Interviewer: A lone tryptophan marks this site on muconolactone delta-isomerase, an enzyme from unclassified Hyphomicrobiales, and the binder is a nanobody. All structures and outcomes here are computed predictions, not measurements.

The target sequence is: MRYLVEMRLAEHGRLDPREGLAFIENYILPSLELCKKLEAEKKIVAGGPMSGAIAFALIVEANSALELDEIIEGLPIWPRMRTTVTPLTSFDDRAKAIRPRLESIKARLRTMEATH

The starting nanobody is: EVQLVESGGGLVQAGDSLRLSCTASGRISRNYIMAWFRQAPGKEREFVSVITAGGVFTDYADSVRGRFSISADSAKNTVYLQMNSLKPEDTAVYYCAVGGAALWRSAPNAEKWDHWGQGTQVTVSS

Co-folded model of the target and the binder:
Amino acid sequence: MRYLVEMRLAEHGRLDPREGLAFIENYILPSLELCKKLEAEKKIVAGGPMSGAIAFALIVEANSALELDEIIEGLPIWPRMRTTVTPLTSFDDRAKAIRPRLESIKARLRTMEATH
Amino acid sequence: EVQLVESGGGLVQAGDSLRLSCTASGRISRNYIMAWFRQAPGKEREFVSVITAGGVFTDYADSVRGRFSISADSAKNTVYLQMNSLKPEDTAVYYCAVGGAALWRSAPNAEKWDHWGQGTQVTVSS
Repeated sequence: MRYLVEMRLAEHGRLDPREGLAFIENYILPSLELCKKLEAEKKIVAGGPMSGAIAFALIVEANSALELDEIIEGLPIWPRMRTTVTPLTSFDDRAKAIRPRLESIKARLRTMEATH
Repeated sequence: EVQLVESGGGLVQAGDSLRLSCTASGRISRNYIMAWFRQAPGKEREFVSVITAGGVFTDYADSVRGRFSISADSAKNTVYLQMNSLKPEDTAVYYCAVGGAALWRSAPNAEKWDHWGQGTQVTVSS
């Protein structure tokens, strides 16, 4: 199952150079490295870091919401991020879900035509 | 605070397997990482393996890669170290450690970890 995961740096002020260096070394770079592993393993199937921000937009393949949480929360940067998750369906699944509605409408129209 | 209890050590023959466990109790953040280190007589603590709480990310020292496997049961706050194809040079006291996910970059550095178990002895005879 695929999930749209958006992570944005939580509220922060301007950092001095030492704080900024530590943040890059201990949070940003290790998280990018782990995301590259997830991409190689096809657990991140699309997306990446957002231009102009400390943020990620990822399409993540996971077998459950629990597995998804374990992936996201394992990233060193996760405690510093506000994260949103949107489960995605497939086009085929959505089409299959709509077909019974289509057939119900067709049946209703046939009934209406028969009474006239 | 946090308590760590290792188990599963023992005396085995070269080529045998052992499985170590480490259970964390007390106050633990959701995004913790756990590591195994080992210390042979007269040597410094040596990194063995690290894992995230959910088990998704793992890493190993080169000396054990392919022979040891780390896994996690996050429901029990427990990590396991499966040690296969044991050699006499694997003889050591094995320690588990726990820390925050920010330690991932420096996981091999024993001095960065603040919370340790008491250790379990593994002895591999020829």

Residues are numbered sequentially along each chain, not by an antibody scheme. How do the two proteins meet?

Designer: All three binding loops reach a mostly helical surface. In CDR1, Arg30 pairs with the target's Glu73, and Asn31 lies against that tryptophan, Trp78. CDR2 sets Thr52, Val56 and Phe57 on a largely nonpolar patch, while Thr58 makes a backbone hydrogen bond to the target's Lys37. CDR3 contributes Ala102, Trp104 and Arg105. This design is the initial reference, meaning the best so far, from which each mutant is made and against which it is judged.

Interviewer: What happens with tyrosine in place of Phe57, in CDR2?

Designer: It comes out far behind in the prediction. The phenylalanine nestles against the target's Leu34, Leu38, Gly74 and Leu75, whereas the mutant cannot be placed with confidence. Tyrosine adds only a hydroxyl, which suggests that this greasy patch has no room for it, or no partner to repay burying it.

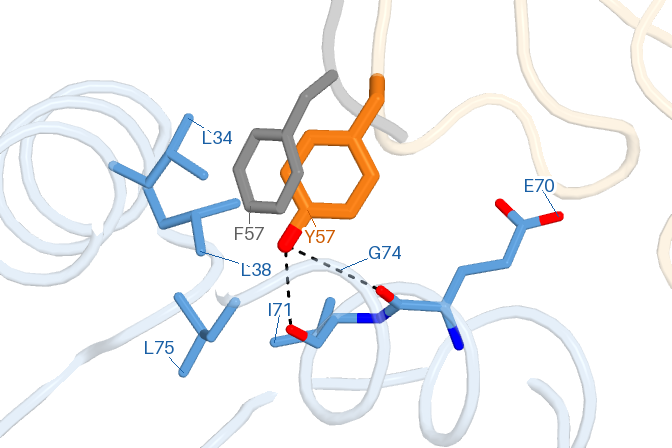
Tyrosine (orange) in place of Phe57 (gray), with target residues including Leu34, Leu38 and Leu75 in blue. The close-ups each come from a single predicted structure, whose polar contacts are dashed; a bond that most other predictions lack is treated as absent in the text.

Interviewer: And arginine in place of Phe57?

Designer: That mutant also falls far behind. The ring's contacts with the target's leucines give way to no dependable binding arrangement. Arginine's charged tip needs water or polar partners, and leucine side chains offer neither, which probably explains the loss.

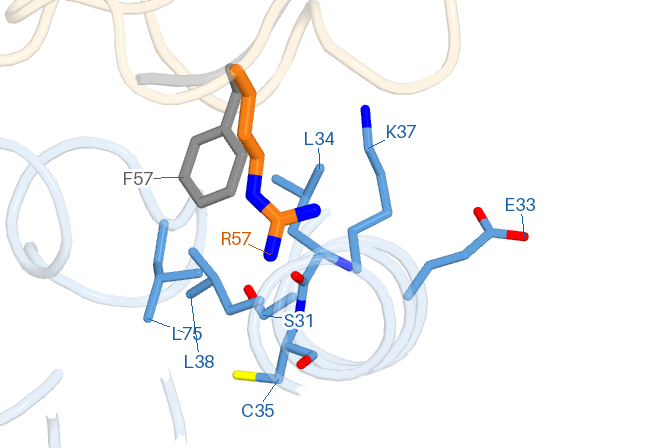
Arginine in place of Phe57, overlaid on the reference pose near the target's Leu34, Lys37 and Leu38.

Interviewer: In CDR3, how does arginine in place of Trp104 fare?

Designer: The prediction puts it far behind. Tryptophan rests on the target's Leu34, and with arginine the docking becomes uncertain. Both side chains are large, so the likely requirement is a broad, mostly nonpolar face to cover that leucine.

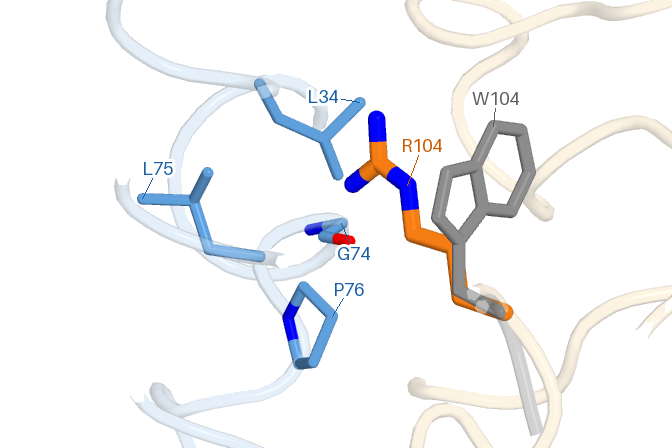
Arginine in place of Trp104, overlaid on the reference pose with the target's Leu34, Gly74, Leu75 and Pro76.

Interviewer: What about proline in place of Arg105, next along the loop?

Designer: It trails by a wide margin. Arginine lies against the target's Glu25 and forms a salt bridge with it, while the mutant has no trustworthy placement. Proline removes both charge and reach and also constrains the backbone, and any of these could matter.

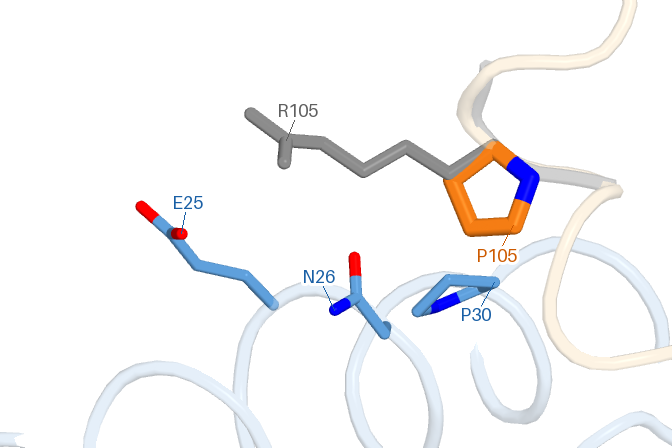
Proline in place of Arg105, overlaid on the reference pose beside the target's Glu25, Asn26 and Pro30.

Interviewer: Over in CDR1, what does tyrosine in place of Arg30 do?

Designer: It comes out far behind. The reference has Arg30 touching the target's Glu73 in a salt bridge, and no convincing complex emerges with tyrosine. An aromatic ring keeps the bulk but presumably cannot stand in for a flexible positive side chain beside an acid.

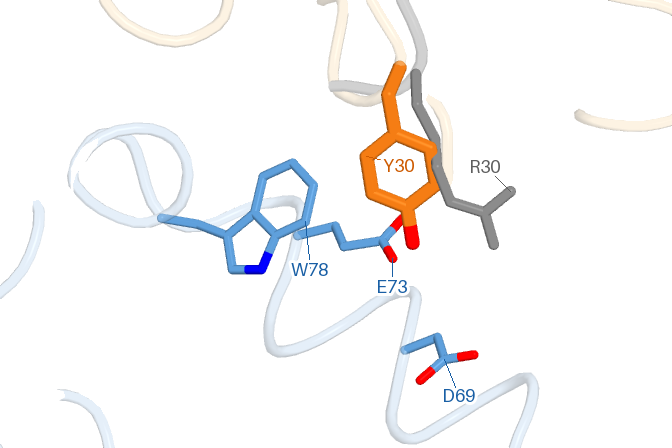
Tyrosine in place of Arg30, overlaid on the reference pose with the target's Asp69, Glu73 and Trp78.

Interviewer: How about serine in place of Gly54, in CDR2?

Designer: This one lands far behind too. The glycine only grazes the target's Glu70, and the mutant's position is unresolved, so the contacts do not explain the result. Glycine can adopt backbone angles that strain other residues, and the loop may need that here.

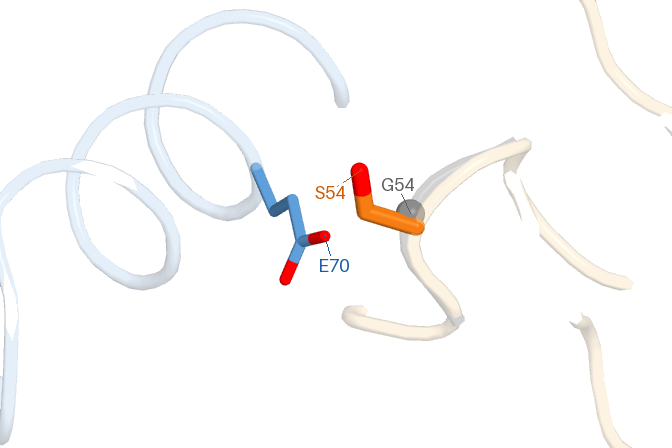
Serine in place of Gly54, overlaid on the reference pose near the target's Glu70.

Interviewer: What comes of lysine in place of Arg105?

Designer: It comes out about level, and the reference keeps its arginine. Lysine leans on the target's Pro30 instead of pairing with Glu25. That particular salt bridge therefore looks dispensable, at least when the replacement is still long, flexible and positive.

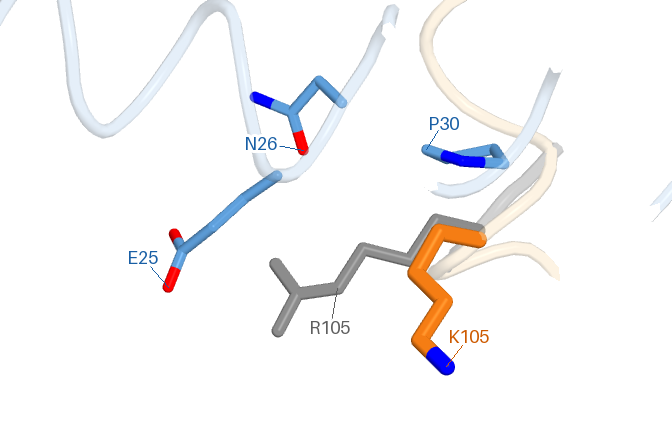
Lysine in place of Arg105, with the target's Glu25, Asn26 and Pro30.

Interviewer: And methionine in place of Ala101, in CDR3?

Designer: The mutant is far behind in the prediction. Alanine just brushes the target's Pro76, and the longer side chain yields no reliable fit. A light contact can look like a gap to fill, but there may be little usable space around it.

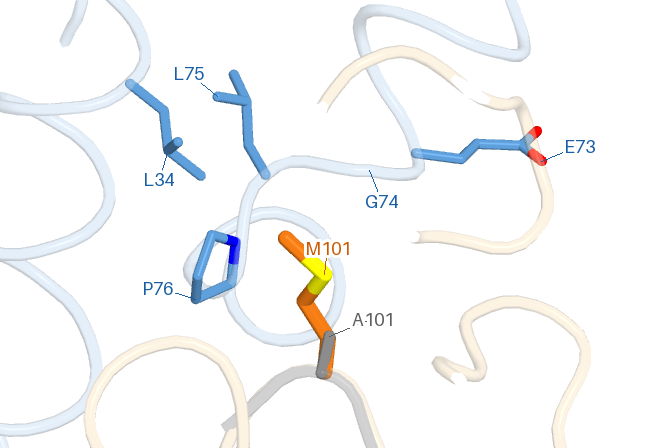
Methionine in place of Ala101, overlaid on the reference pose near the target's Gly74, Leu75 and Pro76.

Interviewer: Where does glutamate in place of Phe57 end up?

Designer: Far behind the reference. Without the ring against the target's Leu34, Leu38 and Leu75, the nanobody finds no clear seat. A hydroxyl, a positive charge and a negative charge all fare badly here, consistent with a patch that prefers pure hydrocarbon.

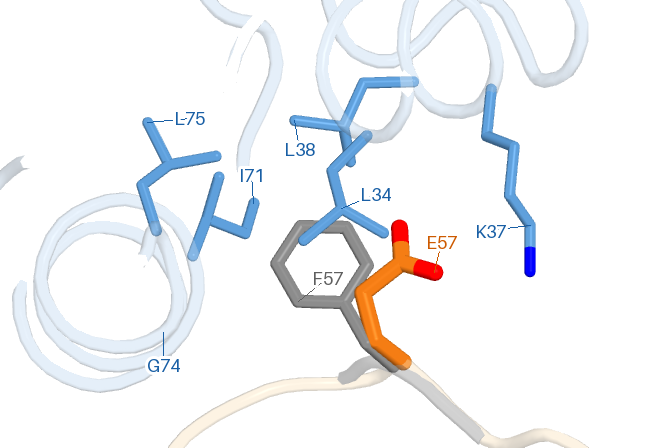
Glutamate in place of Phe57, overlaid on the reference pose among the target's Leu34, Lys37, Leu38 and Leu75.

Interviewer: What does the prediction make of threonine in place of Arg105?

Designer: It puts that mutant a long way behind. Arginine's pairing with the target's Glu25 is gone, and the modelled complex is doubtful. Threonine lacks proline's ring, so that ring cannot be the whole story at this position. Length, positive charge or both seem to count, since lysine keeps them and holds level.

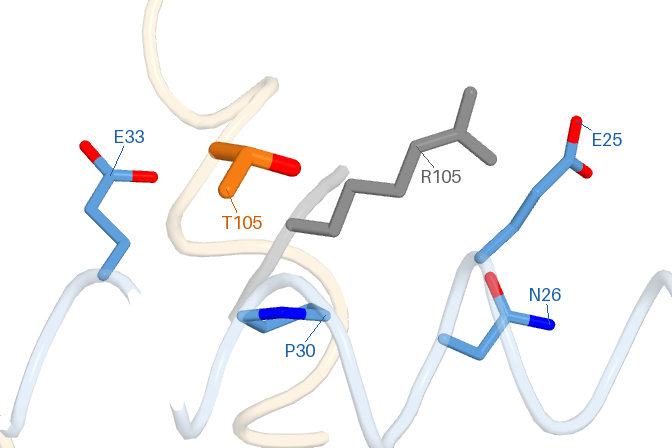
Threonine in place of Arg105, with the target's Glu25, Asn26, Pro30 and Glu33.

Interviewer: How does glutamine in place of Arg30 compare?

Designer: It drops far behind, with no secure placement. Glutamine can form hydrogen bonds but cannot reproduce arginine's salt bridge to the target's Glu73. Taken with tyrosine, this points to a need for arginine's charge or reach.

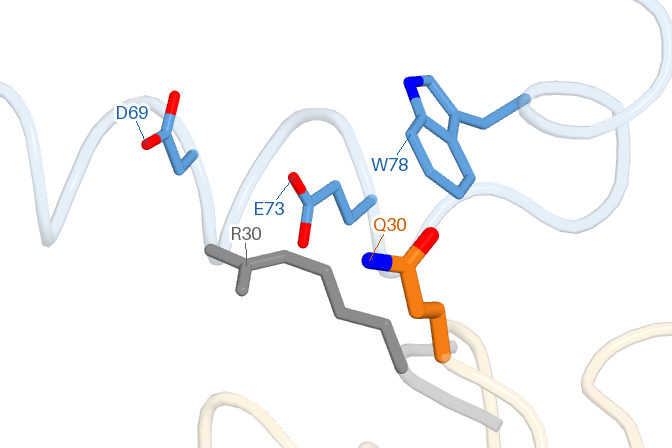
Glutamine in place of Arg30, overlaid on the reference pose near the target's Asp69, Glu73 and Trp78.

Interviewer: What about glycine in place of Ala102, in CDR3?

Designer: It comes out ahead in the prediction and becomes the reference. Alanine presses on the target's Tyr27, whereas glycine only skims Asn26 and Tyr27. Meanwhile the binder's Ala101 gains a firm contact with the target's Pro76. Removing the methyl group may let the loop settle so that its neighbour fits more closely.

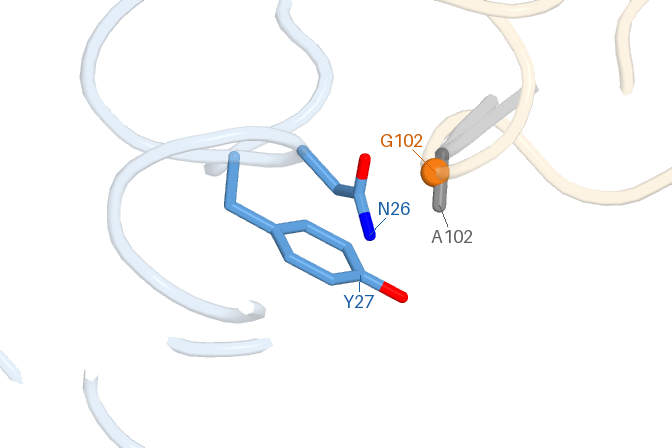
Glycine in place of Ala102, with the target's Asn26 and Tyr27.

Interviewer: With Gly102 carried forward, what happens with tyrosine in place of Ala101?

Designer: That falls far behind the new reference. Alanine now sits against the target's Pro76, and the tyrosine mutant has no credible docking. As with methionine, the side chain is probably too large for such a close approach.

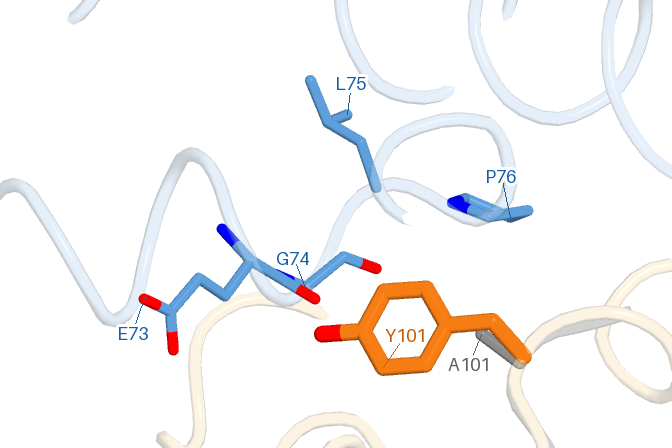
Tyrosine in place of Ala101, overlaid on the reference pose with the target's Glu73, Gly74, Leu75 and Pro76.

Interviewer: And glycine in place of Asn31, in CDR1?

Designer: The prediction puts it ahead, so the reference now carries both Gly31 and Gly102. Asparagine rests on the target's Trp78 and Pro79, while glycine makes only faint contact with those two and Glu73. Elsewhere, the binder's Ala101 picks up the target's Pro79, and its Arg105 loses a contact with the target's Pro30. Trimming CDR1 plausibly makes room for CDR3 near Pro79.

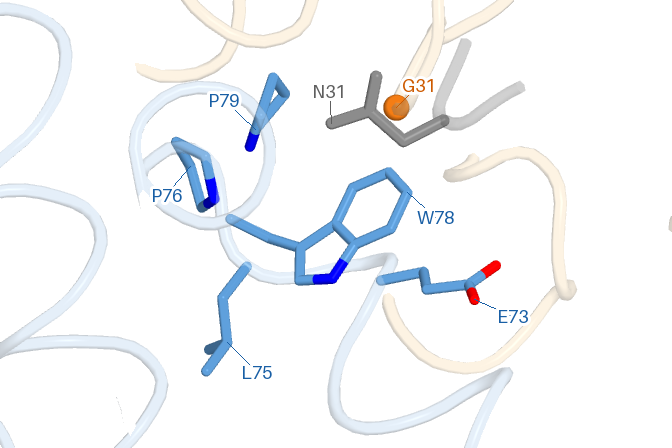
Glycine in place of Asn31, with target residues including Glu73, Trp78 and Pro79.

Interviewer: From that reference, how does lysine in place of Gly102 do?

Designer: It comes out far behind. Glycine passes lightly over the target's Asn26 and Tyr27, and with lysine the binding arrangement is uncertain. A long charged side chain may crowd that helix or prevent the loop from taking the same shape.

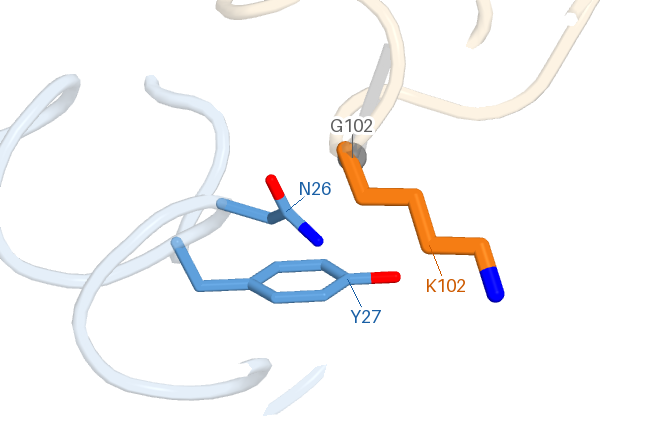
Lysine in place of Gly102, overlaid on the reference pose beside the target's Asn26 and Tyr27.

Interviewer: What about alanine in place of Gly102?

Designer: It too ends up far behind. Alanine restores the contact with the target's Tyr27, which glycine hardly reaches, and the binder's Arg105 regains the target's Pro30. Added contact evidently need not mean a better design. Alanine loses to glycine with either asparagine or glycine at binder position 31, so even a methyl group seems to hinder the loop's fit.

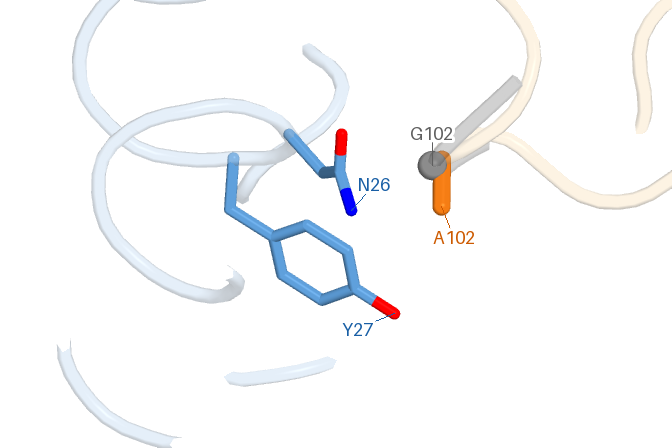
Alanine in place of Gly102, with the target's Asn26 and Tyr27.

Interviewer: And arginine in place of Gly102?

Designer: The mutant trails badly in the prediction. Glycine's glancing contact with the target's Asn26 and Tyr27 gives way to no well-defined complex. Arginine might be repelled by the target's nearby Arg80, but neutral alanine also loses, so size or backbone freedom is the more consistent explanation.

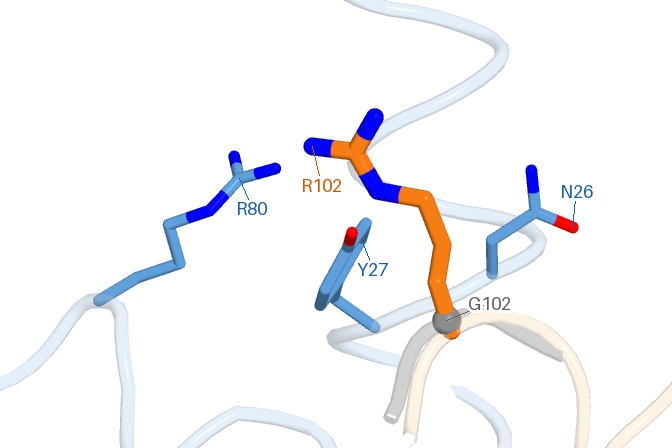
Arginine in place of Gly102, overlaid on the reference pose with the target's Asn26, Tyr27 and Arg80.

Interviewer: How does isoleucine in place of Ala101 fare?

Designer: It comes out far behind. Isoleucine keeps alanine's contacts with the target's Pro76 and Pro79 and adds Gly74 and Leu75, so the contacts alone do not explain the loss. Given methionine and tyrosine, a reasonable inference is that extra bulk here disturbs the fit of the surrounding interface.

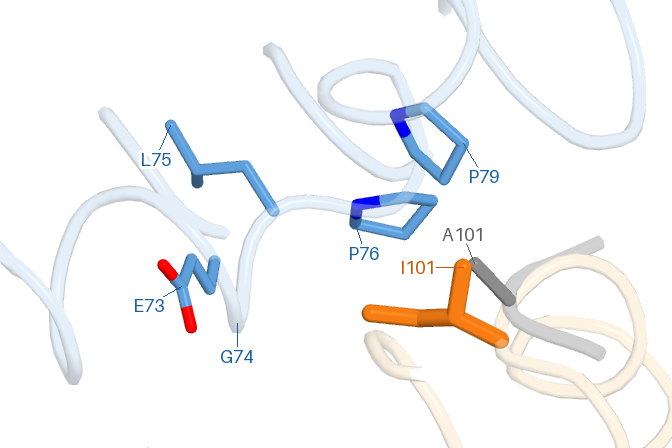
Isoleucine in place of Ala101, with target residues including Gly74, Leu75, Pro76 and Pro79.

Interviewer: Which design is best overall?

Designer: The one with glycine in place of Asn31 and glycine in place of Ala102. It comes out ahead of the start, and its predicted interface is moderately confident.

Its sequence is: EVQLVESGGGLVQAGDSLRLSCTASGRISRGYIMAWFRQAPGKEREFVSVITAGGVFTDYADSVRGRFSISADSAKNTVYLQMNSLKPEDTAVYYCAVGGAGLWRSAPNAEKWDHWGQGTQVTVSS

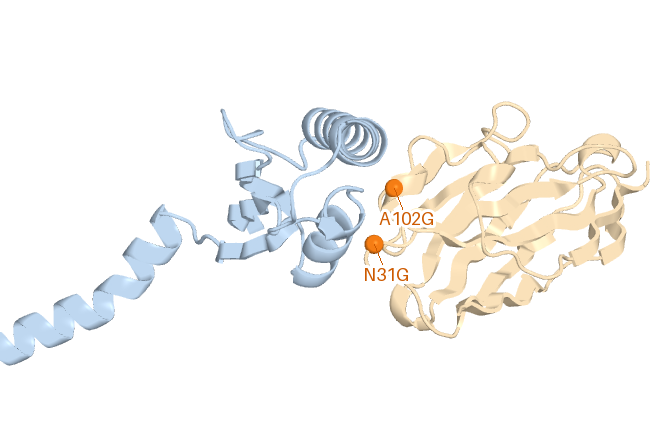
The whole final complex, with the target in pale blue, the binder in pale orange and the mutated positions as orange spheres.

Interviewer: So what does this target want from a binder?

Designer: The predictions favor a nonpolar centre, with the binder's Phe57 on the target's Leu34, Leu38, Gly74 and Leu75, and its Trp104 on the target's Leu34 and Pro76. Alongside, the binder's Thr52 meets the target's Gly74, and its Val56 covers Glu70 and Ile71 on the same helix.

At the flanks they favor long, positive side chains. The binder's Arg105 pairs with the target's Glu25, though lysine does about as well. Arginine is also preferred at binder position 30, with a caveat: those comparisons come from the starting design, where it pairs with the target's Glu73, and in the best design it lies against Trp78 instead.

Where the loops approach the target's Tyr27, Pro76 and Pro79, the predictions favor very small residues: glycine at binder positions 31 and 102, and alanine at 101. They also favor keeping the binder's Gly54. They argue against polar or charged groups at 57, arginine at 104, short neutral residues at 105, and added bulk at 101 or 102, even when it creates new contacts.